# Nanobody swaps against UPF0102 protein C8E03_101721

The target is UPF0102 protein C8E03_101721, from Bacillota: MNKRSLGDSYECIALLYLQAEGFEIIERNFRCKMGEIDIIAKKDGYLRFIEVKYRSDKRAGNPEEAVNCKKQRLISRSALYYMMKNGYSTDISCCFDVVAILGNEIRLYENAFEYCNDGKAL

The starting nanobody, numbered sequentially along its chain: QVQLVESGGGLVQPGGSLRLSCAASGFTFGDDKDNWVRQPPGKGLEWVSGIRISTGKTTYADSVEGRFTIIRDNDKKMVYLQMTSLKTEDTAVYYCARYEADRGGIYKLHEGQGTQVTVSS

All structures and binding effects here are predicted by computer, not measured at the bench.

## Isoleucine 106 to aspartate

Does swapping binder isoleucine 106 to aspartate improve on the starting design?

No, it is a predicted step backward. Binder Ile106 rests against target Glu105 and Arg107, whereas the mutant cannot be placed reliably. Losing that hydrophobic side chain and bringing a negative charge near Glu105 may both hurt. The starting design remains the current lead.

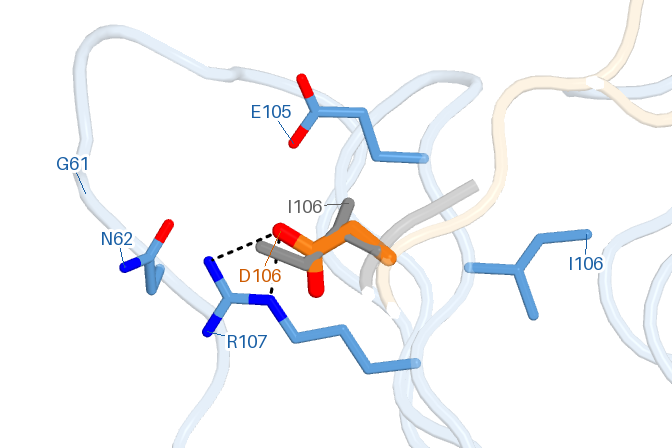
Binder isoleucine 106 (gray) to aspartate (orange), with target residues including Glu105, Ile106 and Arg107 in blue. Dashes in these pictures mark polar contacts in a single prediction; the text follows the consensus of the predictions, so the two can differ.

## Arginine 52 to methionine, tyrosine 99 to valine

If we change binder arginine 52 to methionine and tyrosine 99 to valine, should binding improve?

No, expect a decline. Arg52 forms a salt bridge with target Glu21, while Tyr99 touches target Leu16, Tyr17, Ala20 and Ile106 and hydrogen-bonds to Tyr17's backbone. The mutant has no dependable bound arrangement. Methionine lacks the charge and valine the ring and hydroxyl, so either could be responsible, and neither is kept.

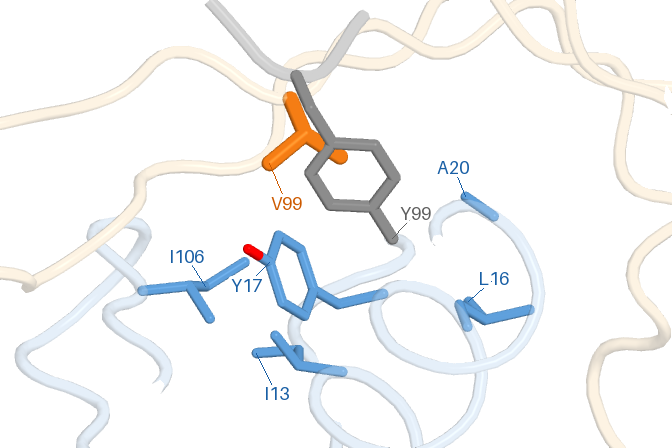
Tyrosine 99 to valine, overlaid on the earlier pose, near target Leu16, Tyr17, Ala20 and Ile106.

## Lysine 33 to isoleucine

Relative to the current lead, does swapping binder lysine 33 to isoleucine tighten or loosen binding?

Predicted binding is much tighter, and this mutant becomes the current lead. Lys33 makes a salt bridge with target Glu21. Ile33 gives that up but still touches Glu21 and adds target Tyr17, while binder Tyr99 loses target Ala20. Lysine's charge is costly to remove from water, so nonpolar packing may be worth more here than the ion pair.

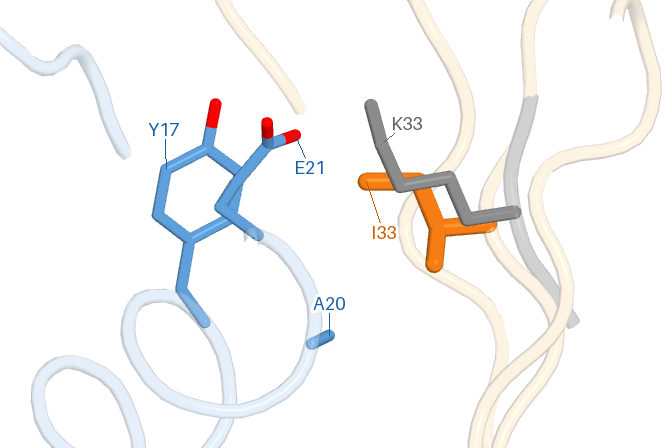
Lysine 33 to isoleucine, beside target Tyr17, Ala20 and Glu21.

## Leucine 109 to phenylalanine

Is swapping binder leucine 109 to phenylalanine an improvement over the current lead?

Yes, a predicted improvement, and it is carried forward. Leu109 leans on target Leu6, while Phe109 also reaches target Gly7, Ile13 and Leu16. Its backbone hydrogen bonds to target Asn104 persist. The larger ring appears to fill this hydrophobic patch more completely.

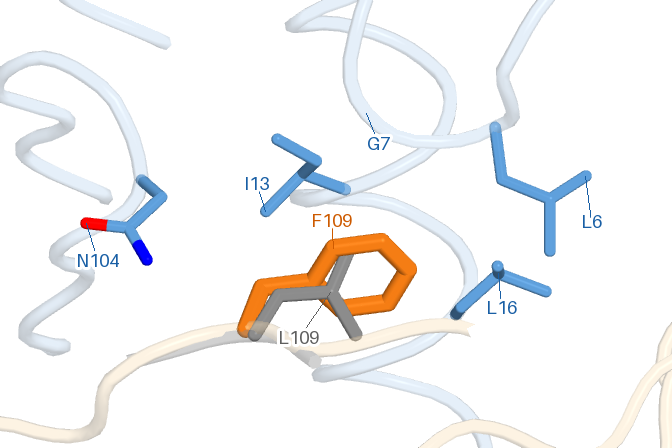
Leucine 109 to phenylalanine, among target Leu6, Gly7, Ile13, Leu16 and Asn104.

## Arginine 103 to serine, phenylalanine 109 to leucine

Should we expect a gain from changing binder arginine 103 to serine and phenylalanine 109 to leucine?

No, expect weaker binding, so the current lead stands. Ser103 removes a positive charge near target Lys58 but makes no lasting contact. Leu109 gives up target Gly7, Ile13 and Leu16. Undoing the previous gain probably explains the decline, and serine's own effect is unknown.

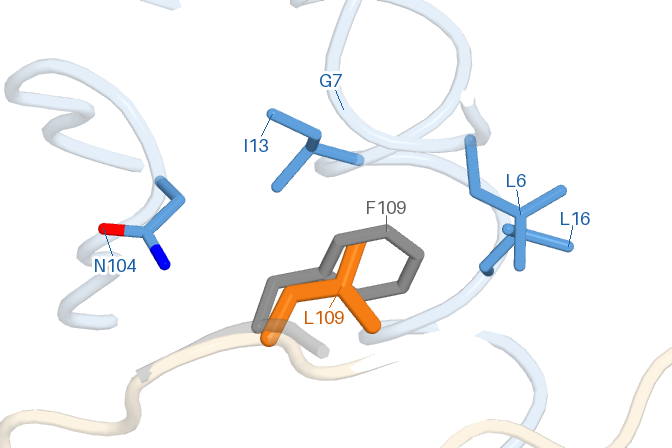
Phenylalanine 109 to leucine, among target Leu6, Gly7, Ile13, Leu16 and Asn104.

## Isoleucine 106 to leucine, phenylalanine 109 to asparagine

Is the binder tighter or looser after swapping its isoleucine 106 to leucine and phenylalanine 109 to asparagine?

Much looser, by prediction, and both swaps are dropped. No trustworthy pose emerges, so the new contacts are unknown. Small, polar asparagine seems poorly suited to replace a ring lying against target Leu6, Ile13 and Leu16, though leucine may also disturb packing on target Glu105 and Arg107.

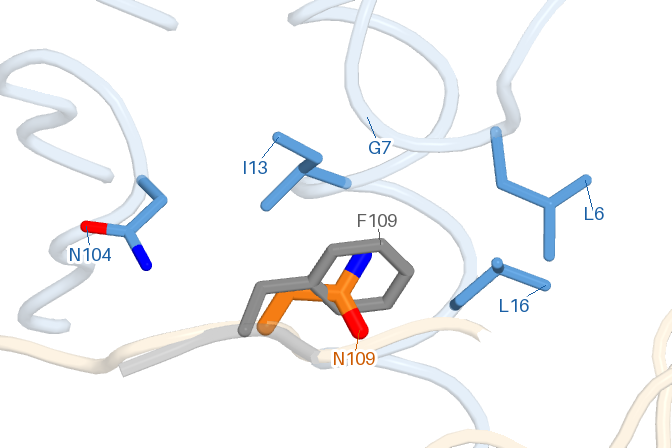
Phenylalanine 109 to asparagine, overlaid on the earlier pose, near target Leu6, Ile13 and Leu16.

## Asparagine 35 to tyrosine

Does changing binder asparagine 35 to tyrosine improve on the current lead?

No, it is a large predicted step backward and is set aside. Asn35 only grazes target Ala20, whereas Tyr35 presses on target Leu16. Neighboring contacts shift: some form, including binder Leu45 with target Ser9, but binder Ile33 loses target Glu21 and binder Trp47 loses Ala20. The bulky ring may wedge the surfaces into a poorer fit.

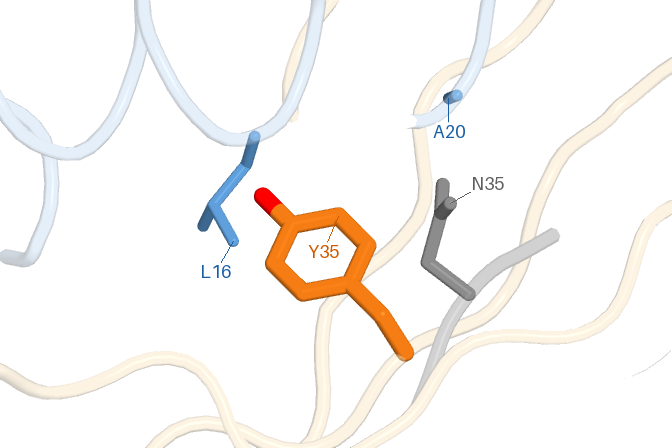
Asparagine 35 to tyrosine, beside target Leu16 and Ala20.

## Arginine 52 to histidine, isoleucine 106 to asparagine

If we swap binder arginine 52 to histidine and isoleucine 106 to asparagine, should binding improve?

No, a decline is expected, and neither is kept. His52 trades the salt bridge with target Glu21 for a hydrogen bond to target Ala20's backbone, and binder Ile33 also loses Glu21. Asn106 still meets target Arg107 but no longer Glu105. Either swap could account for the result.

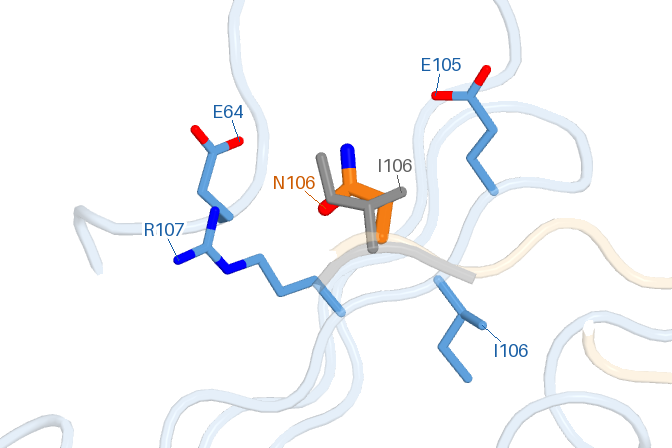
Isoleucine 106 to asparagine, near target Glu64, Glu105, Ile106 and Arg107.

## Tyrosine 99 to isoleucine, glycine 104 to aspartate

Does changing binder tyrosine 99 to isoleucine and glycine 104 to aspartate give a tighter or looser complex?

Far looser, as modelled, so the current lead stays. Ile99 retains target Leu16 but loses packing on target Tyr17 and Ile106, along with hydrogen bonds to the backbone of target Ile13 and Tyr17. Asp104 finds no stable partner. Nearby contacts rearrange, breaking binder Arg52's salt bridge. The missing ring and hydroxyl plausibly matter, but aspartate may share the blame.

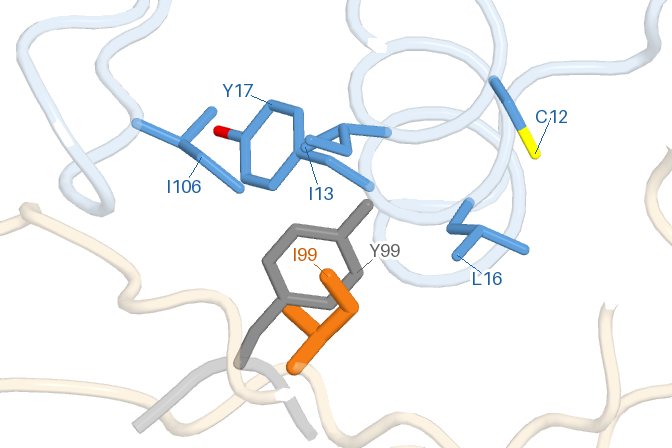
Tyrosine 99 to isoleucine, near target Ile13, Leu16, Tyr17 and Ile106.

## Glycine 104 to glutamate

Is swapping binder glycine 104 to glutamate an improvement?

No, it is a large computed setback and is discarded. Both residues merely brush target Arg107, and the only contact lost is binder Trp47 with target Ala20, so contacts explain little. The loop may need a backbone shape that glycine adopts most easily.

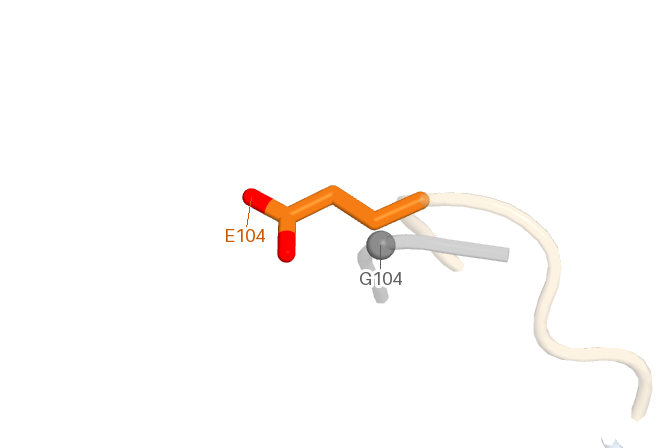
Glycine 104 to glutamate, with no target residue close enough to draw.

## Tyrosine 107 to tryptophan

Should the binder improve if we change its tyrosine 107 to tryptophan?

No, expect a steep decline, so tyrosine stays. Trp107 preserves the packing on target Tyr17 and backbone pairing with target Ile106, adding a hydrogen bond to the former and packing on the latter. Binder Ile33 and Tyr99 also gain contacts, while binder Trp47 loses target Ala20. These changes do not explain the drop, although the larger ring might strain the fit.

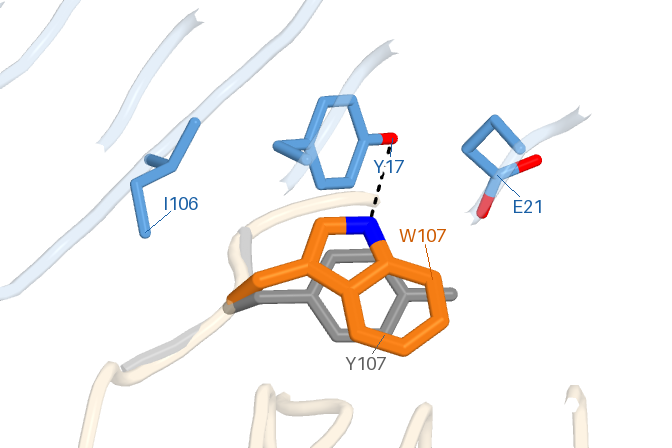
Tyrosine 107 to tryptophan, beside target Tyr17, Glu21 and Ile106.

## Aspartate 102 to leucine, glycine 105 to alanine

Is binding tighter or looser after swapping binder aspartate 102 to leucine and glycine 105 to alanine?

Tighter, by prediction, making this mutant the current lead. Asp102 puts a negative charge near target Glu105, whereas Leu102 nestles against that residue. Ala105, like glycine, only skims target Ile106 and Arg107, and binder Lys108 gains contact with target Asn104. Relieved repulsion and a stiffer loop are both plausible, and neither swap can claim the gain alone.

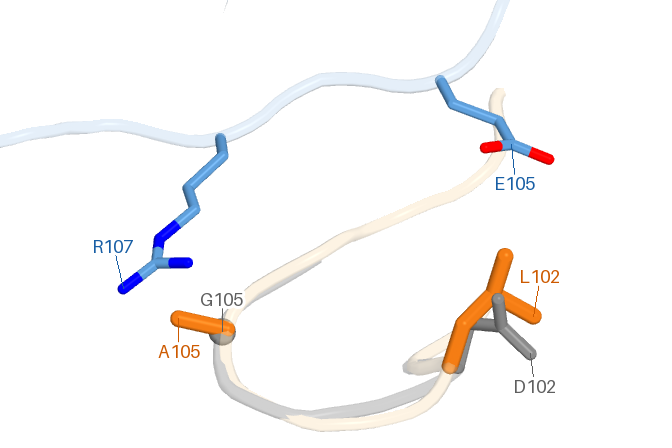
Aspartate 102 to leucine and glycine 105 to alanine, near target Glu105 and Arg107.

## Isoleucine 33 to valine, threonine 59 to serine

Does changing binder isoleucine 33 to valine and threonine 59 to serine improve on the current lead?

No, it is a large predicted step backward, and both are dropped. Ile33 sits against target Glu21, which the shorter valine scarcely reaches. Threonine and serine alike make only glancing contact with target Gln19 and Ala20. This suggests lost packing at position 33, though serine's contribution cannot be excluded.

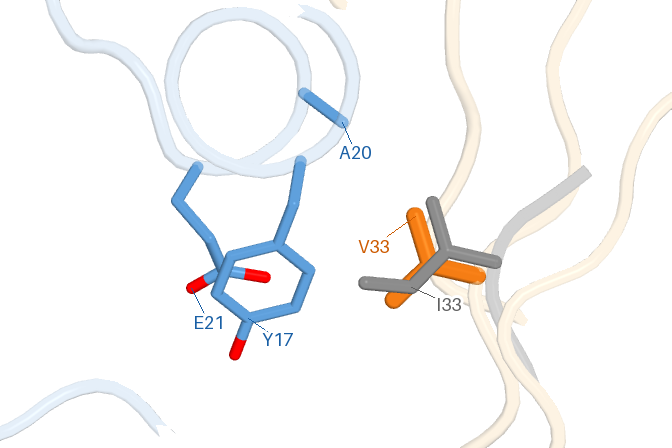
Isoleucine 33 to valine, beside target Tyr17, Ala20 and Glu21.

## Tyrosine 99 to alanine

If we swap binder tyrosine 99 to alanine, should we expect better binding?

No, expect a sharp decline, leaving the current lead unchanged. Tyrosine's hydrogen bonds and its packing on target Leu16, Tyr17 and Ile106 disappear. The binder docks differently, with Ala99 against target Tyr115, which suggests that Tyr99 anchors the original arrangement.

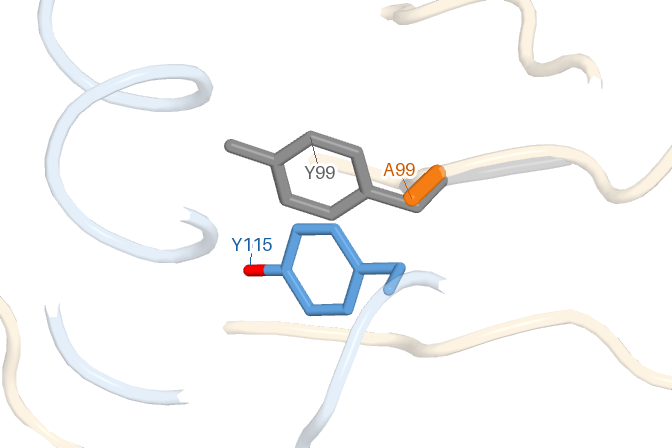
Tyrosine 99 to alanine, with the old binder overlaid on the new pose, near target Tyr115.

## Threonine 58 to lysine

Relative to the current lead, does changing binder threonine 58 to lysine tighten or loosen binding?

Neither, as predicted affinity is about the same, and the swap is not kept. Neither residue holds a consistent contact with the target, which probably explains the tolerance.

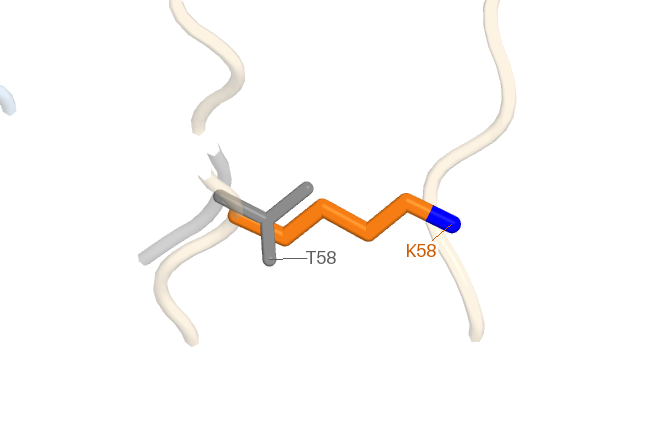
Threonine 58 to lysine, with no target residue close enough to draw.

## What this target wants from a binder

The best design carries lysine 33 to isoleucine, aspartate 102 to leucine, glycine 105 to alanine and leucine 109 to phenylalanine, and is predicted to bind far better than the start.

Its sequence is: QVQLVESGGGLVQPGGSLRLSCAASGFTFGDDIDNWVRQPPGKGLEWVSGIRISTGKTTYADSVEGRFTIIRDNDKKMVYLQMTSLKTEDTAVYYCARYEALRGAIYKFHEGQGTQVTVSS

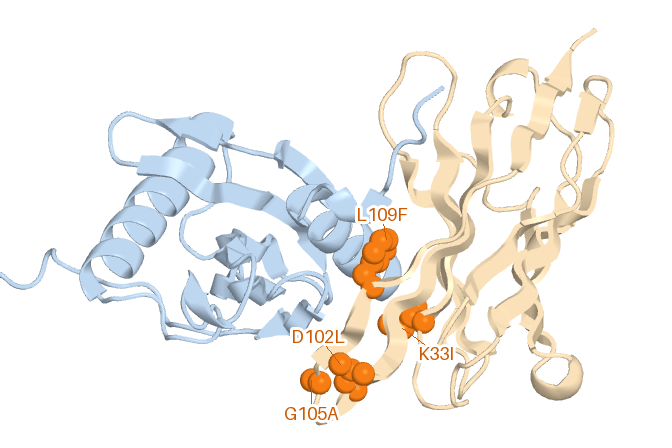
The final complex, with the target pale blue, the binder pale orange and side chains that differ from the start as orange spheres.

The predictions favor hydrophobic cover for the target's helical face around Leu6, Ile13, Leu16 and Tyr17. On the binder, this means phenylalanine at 109 and tyrosine's ring and hydroxyl at 99, supported by Val37, Leu45, Trp47 and Tyr95. Beside target Glu21, they favor nonpolar isoleucine at binder position 33, while Arg52 supplies the salt bridge.

Along target residues 104 to 107, binder Tyr107 and Phe109 provide backbone hydrogen bonds. Here the predictions favor keeping binder Ile106 and Gly104 and adding Leu102 together with Ala105.

They disfavor acidic side chains at binder positions 104 and 106, smaller ones at 99 and 109, tyrosine at 35 and tryptophan at 107. Extra bulk is predicted to help at 109, but new contacts alone do not guarantee a better fit.